# Tuning a minibinder against a succinylglutamate desuccinylase/aspartoacylase domain protein

The starting design is a 66-residue minibinder that lays a strand and two helices against a succinylglutamate desuccinylase/aspartoacylase catalytic domain-containing protein from Methanobacteriaceae. Every structure and outcome here is computed, with nothing measured in a lab.

Target sequence: MIISGIHGNELPPQIAAINLIHKLYELDKEDKIFGTVYIIPFSSPKSTMVNSRWFDGVDLNRATCVDGSITNNILSKIKKLNLNSVGDFHSTSINSMPGKEGIFCTMEPSPESFQIAKYIADSTNSEVLFYKNAGNVYQGALEDECNIALIPAVTCEVLSPNGLAEKEAFEHSIDQMEHYLSYFGIISLD

Starting binder: MEDLEYLVIKFSGKKARVINSKSKESPLEVVKKIGKRNLKERAERNPEFSEERFKELIEIVEEDPR

The binder's first strand pairs with target V37 and I39, with binder F11 resting among target I21, L24, Y25 and I33. Its first helix runs from target H22 toward M49 and N51, and its second reaches A165 and F170.

Each trial mutates the binder and is compared with the reference, the best design so far.

## Trial 1

Would you keep the I9V + F11K variant or drop it? Drop it; predicted binding suffers. No reliable pose emerges. Both positions make backbone hydrogen bonds to the target's strand, and F11K puts a charge where a ring meets hydrophobic residues. That is a plausible cause, though I9V may contribute.

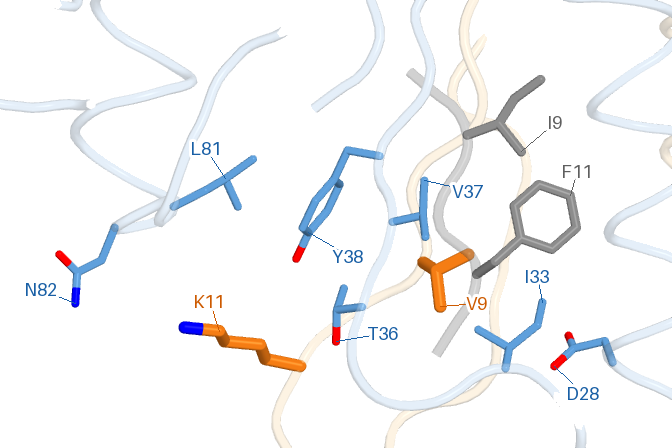
I9V + F11K overlaid on the earlier pose near target I33, V37 and Y38, with old side chains gray, new ones orange and target residues blue. Each close-up shows one of several predicted models, with close polar atoms joined by dashes; the text follows the consensus of the predictions, so the two can differ.

## Trial 2

Which direction does affinity move with E62D + E63R? Nowhere; predicted affinity stays about level. Binder position 62 still only grazes target H22. Position 63 bonds to H22 through its backbone, which may explain why it tolerates a charge reversal.

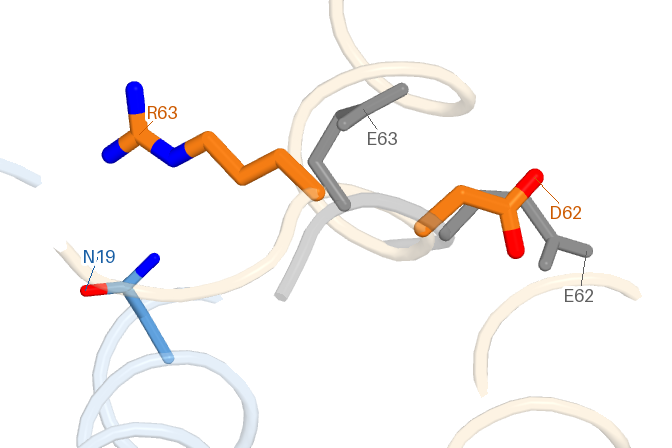
E62D + E63R near target N19.

## Trial 3

Can you predict how K32E + D64A shifts affinity? Neither way; it is likely unchanged. Binder position 32 leaves target H22 while A64 settles against it. Hydrogen bonds from binder R53 and V61 also disappear, at no evident net cost.

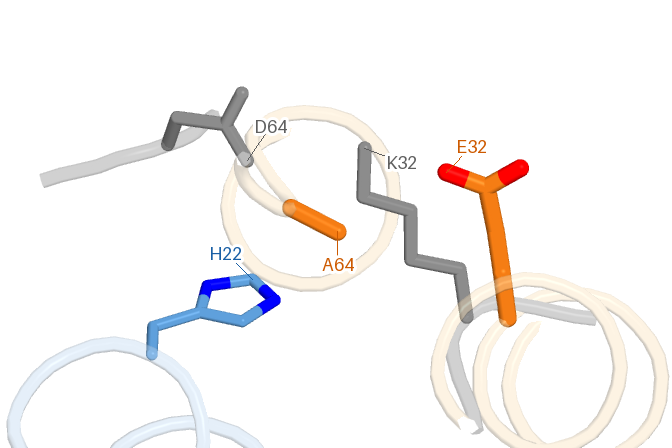
K32E + D64A near target H22, with the old binder overlaid on the new pose.

## Trial 4

Gain, loss or no change from I9Y + P27T + E63D? A predicted loss. The binder's placement becomes uncertain. Tyrosine may be too bulky at position 9, beside target I39, but the mutations near target Y25 and H22 cannot be excluded.

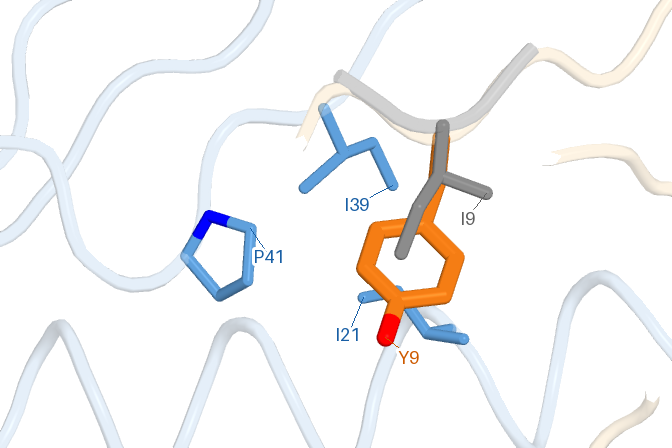
I9Y beside target I21, I39 and P41.

## Trial 5

Is Y6F + K10R expected to increase affinity? No; little change is expected. Binder F6 keeps the ring's contacts with target I40, S43, I70 and I74. Its hydrogen bond to target N73 goes with the hydroxyl, but binder E5 supplies another. Binder R10 retains target Y38 and loses T36.

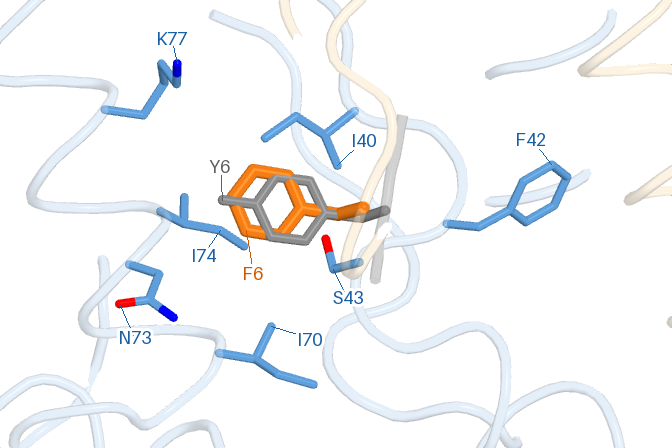
Y6F among target I40, S43, I70, N73 and I74.

## Trial 6

Would you keep or drop P27A + G35A + E41K? Either way; modelled binding hardly shifts. The new methyl at binder position 35 meets target F42, while positions 27 and 41 draw away from target Y25 and M49. These small changes may offset one another.

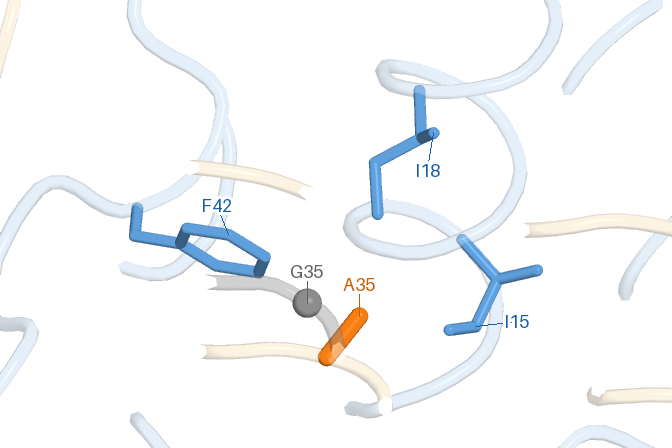
G35A near target I15, I18 and F42.

## Trial 7

Which way does affinity move with Y6F + R45E? Downward, in the prediction. The complex has no dependable pose. Since Y6F is tolerated in trial 5, suspicion falls on R45E, which swaps the long arginine lying against target V50 for a shorter, acidic side chain.

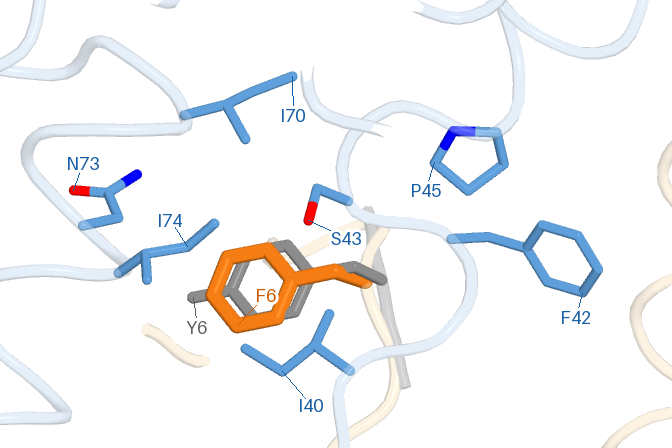
Y6F near target I40, S43, I70 and N73.

## Trial 8

In which direction would you expect M1Q + R42I to shift affinity? Downward; it likely drops. Docking becomes uncertain. Binder M1 has no lasting contact, whereas R42 touches target L11 and hydrogen-bonds to N51 and the G163 backbone. Isoleucine's side chain cannot make those bonds, so R42I is the likelier cause.

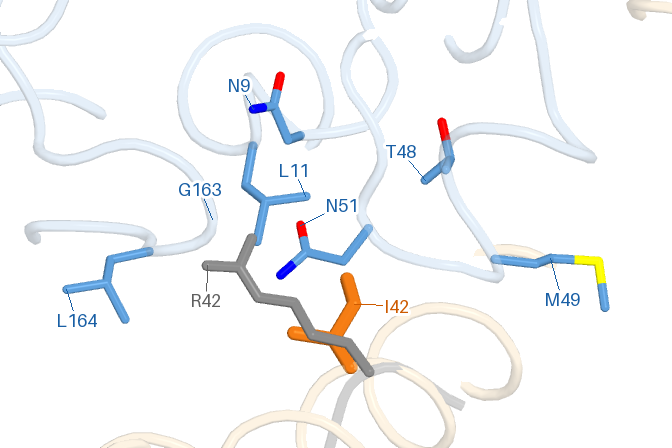
R42I near target L11, N51 and G163.

## Trial 9

Gain, loss or no change from K10E + K14G? A predicted gain. Binder E10 still lies against target T36 and Y38, and its carboxylate suits a new hydrogen bond to Y38. The backbone of binder G14 bonds to target D28, and binder S12 gains a bond to T36. Together these plausibly secure the strand and its turn. This variant becomes the reference.

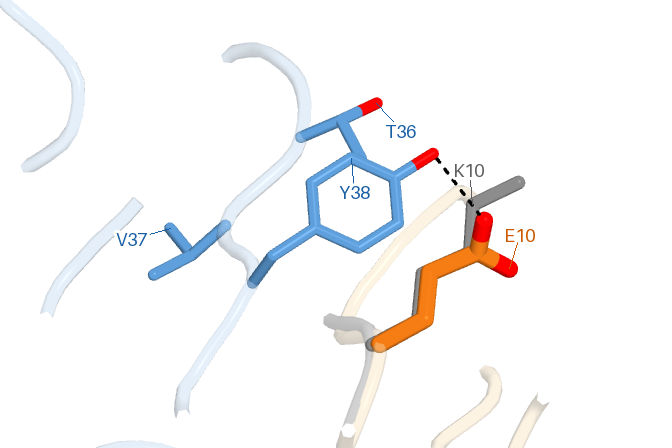
K10E beside target T36, V37 and Y38.

## Trial 10

Is E10P + F11Y + L57R expected to increase affinity? No; a large decrease is expected. No trustworthy pose remains. Proline removes the bond to target Y38 and suits strands poorly, F11Y brings a hydroxyl into a hydrophobic site, and L57R places a charge beside target A165. Any of them could matter.

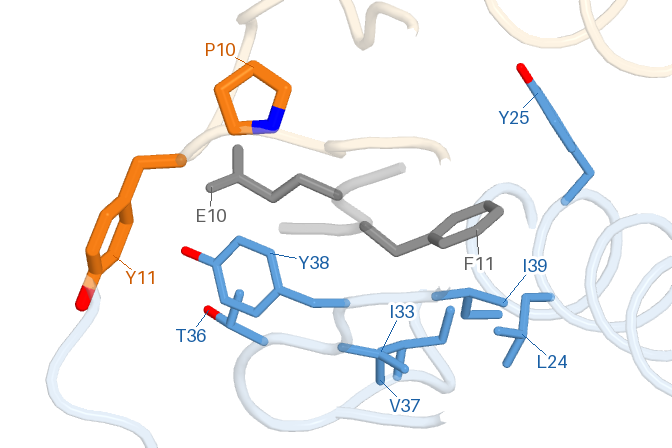
E10P + F11Y overlaid on the earlier pose near target L24, Y25, V37 and Y38.

## Trial 11

Would you keep or drop G35A + L39V? Drop it; computed binding weakens. Binder L39 reaches target L11 and I15, but the shorter valine holds neither, and A35 makes no stable contact. The second helix also loses hydrogen bonds. With G35A tolerated in trial 6, lost reach at position 39 seems the better explanation.

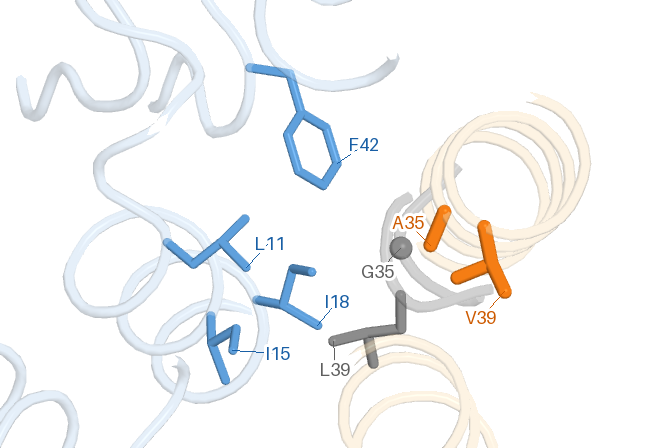
G35A + L39V near target L11, I15, I18 and F42.

## Trial 12

Where does affinity go with S12L + N46L? Sharply downward, by prediction. The binder finds no convincing placement. Leucine cannot reproduce the side-chain hydrogen bonding available to binder S12 at target T36. Binder N46 only brushes target N51 and L164, so its contacts say little about its share of the loss.

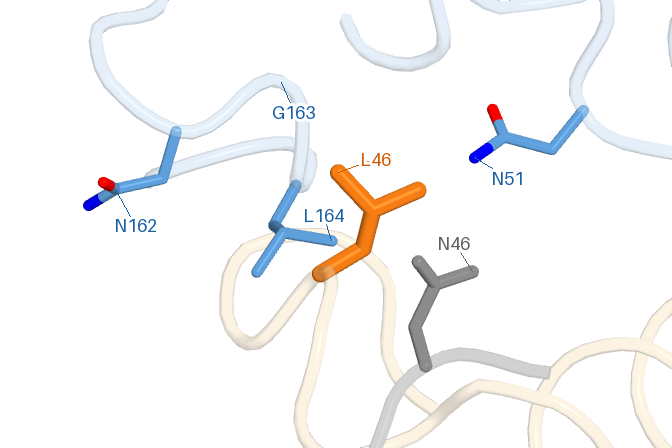
N46L overlaid on the earlier pose near target N51, G163 and L164.

## Trial 13

Can you predict how L4D + N38I shifts affinity? Upward; it likely rises. Binder position 4 goes from skimming target P45 and K46 to forming a salt bridge with K77. Binder I38 keeps the asparagine's contact with target T48 and adds F42 and M49, suitable partners for a hydrophobic side chain. Either mutation could drive the gain, and both enter the reference.

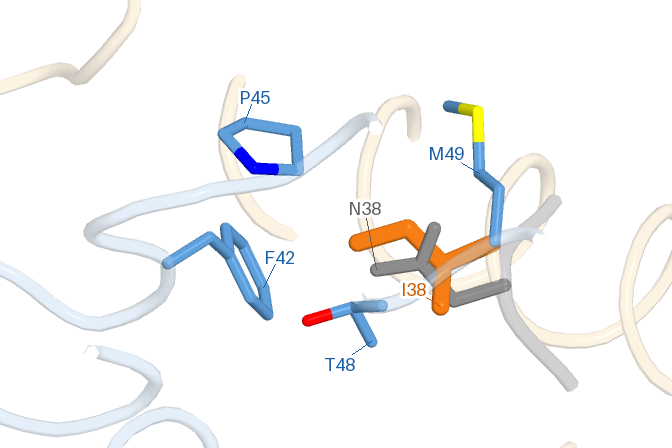
N38I beside target F42, T48 and M49.

## Trial 14

Gain, loss or no change from D4P + E10P + L57V? A large predicted loss. Binder P4 gives up the salt bridge to target K77, P10 loses T36 and the hydrogen bond to Y38, and V57 keeps I15 but loses A165. As in trial 10, positions 10 and 57 change together, so their effects remain entangled.

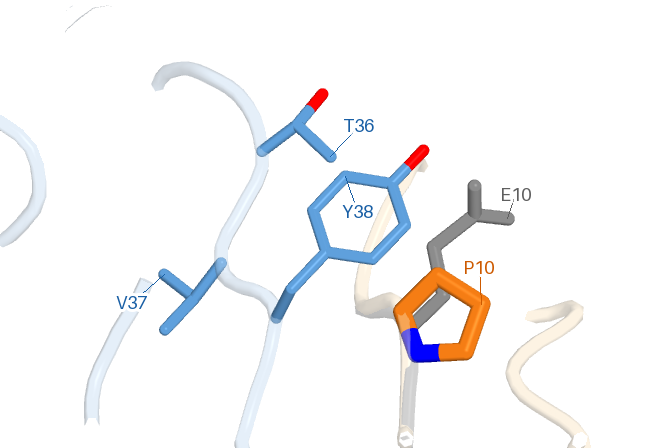
E10P beside target T36, V37 and Y38.

## Trial 15

Is E5Q + E63G + D64N expected to increase affinity? Yes, an increase is expected. Binder Q5 retains contact with target I70, and the backbone of G63 bonds to target H22. D64N removes a negative charge near target E26, plausibly easing repulsion, although no mutation is tested alone. All three join the reference.

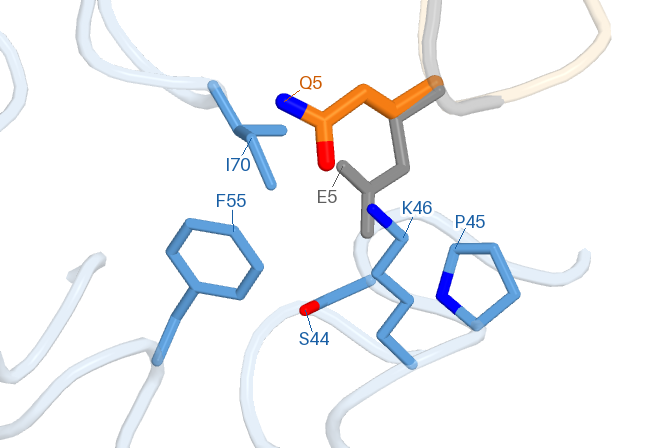
E5Q near target P45, K46, F55 and I70.

## Trial 16

Would you keep or drop Y6P + I34H + R53Q? Either way; predicted binding is about the same. Binder P6 keeps target I40, S43 and I74 but loses tyrosine's hydrogen bonds. Binder H34 still meets target F42, while Q53 loses the bond to the A165 backbone. New contacts, including binder N46 with target M49, may compensate. The reference stays.

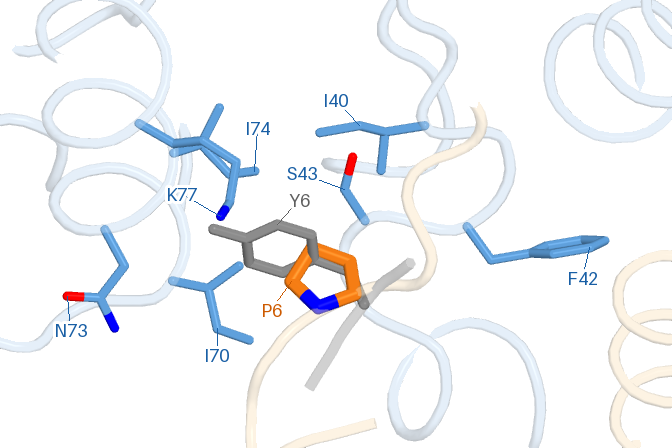
Y6P among target I40, S43, I70 and I74.

## Trial 17

Which direction does affinity move with Y6T + F11V + R66W? Downward, as modelled. Binder T6 keeps only target I40 and K77. Binder V11 preserves the strand pairing but touches just L24 of the four target residues its ring covered. New contacts from binder W66 to target K167 and F170 apparently cannot make up the difference.

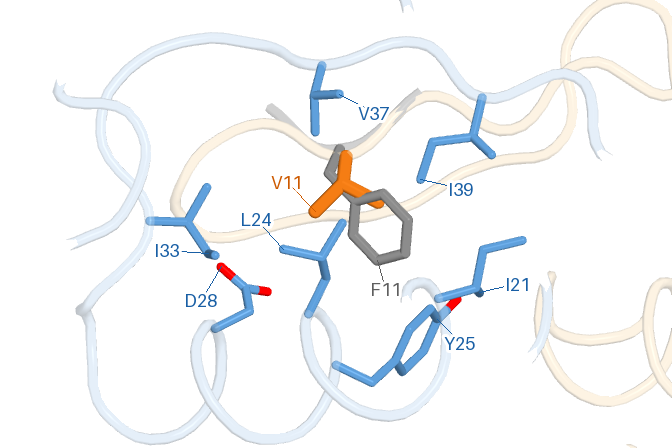
F11V among target I21, L24, Y25 and I39.

## Trial 18

In which direction would you expect Y6P + I9V to shift affinity? Downward; it likely falls. Binder P6 now makes only glancing contacts. Binder V9 keeps its backbone bond to target I39 and trades P41 for I21. Because Y6P is tolerated in trial 16, I9V or the combination may be responsible.

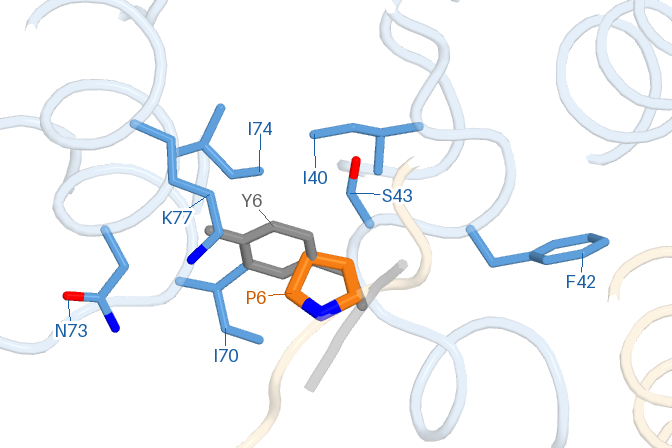
Y6P near target I40, F42 and S43.

## The resulting design

The best design comes from trial 15 and carries L4D + E5Q + K10E + K14G + N38I + E63G + D64N. Its modelled interface is confident, and its predicted binding is far better than the start's.

Final binder: MEDDQYLVIEFSGGKARVINSKSKESPLEVVKKIGKRILKERAERNPEFSEERFKELIEIVEGNPR

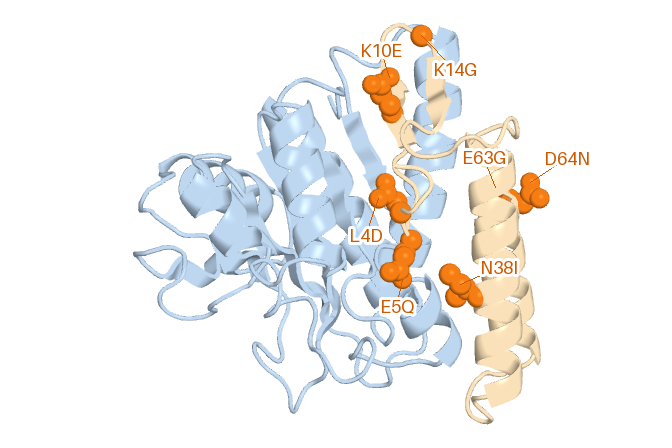
The final complex, with the target pale blue, the binder pale orange and mutated side chains as orange spheres.

## What this target wants

Because the mutations come in groups, these preferences are inferences. The predictions favor a binder strand paired with target V37 and I39, carrying isoleucine at 9 and phenylalanine at 11 against target I21, L24 and Y25. Beside these, they favor glutamate at 10 and serine at 12, bonding to target Y38 and T36, with glycine at 14.

Along the binder's helices, they favor hydrophobic side chains with enough reach: I38 against target F42 and M49, and L39 and L57 against target I15. Binder arginines 42 and 45 appear worth keeping beside target N51 and V50.

Near the binder's ends, they favor aspartate at 4 facing target K77, and neutral residues at 63 and 64 near target H22 and E26. Tyrosine at 6 makes broad contact, though substitutes are sometimes tolerated.

The variants predicted to bind less well suggest avoiding proline in the pairing strand, replacements for binder I9 or F11, shortened leucines at 39 and 57, and the loss of hydrogen bonding at 12 and 42.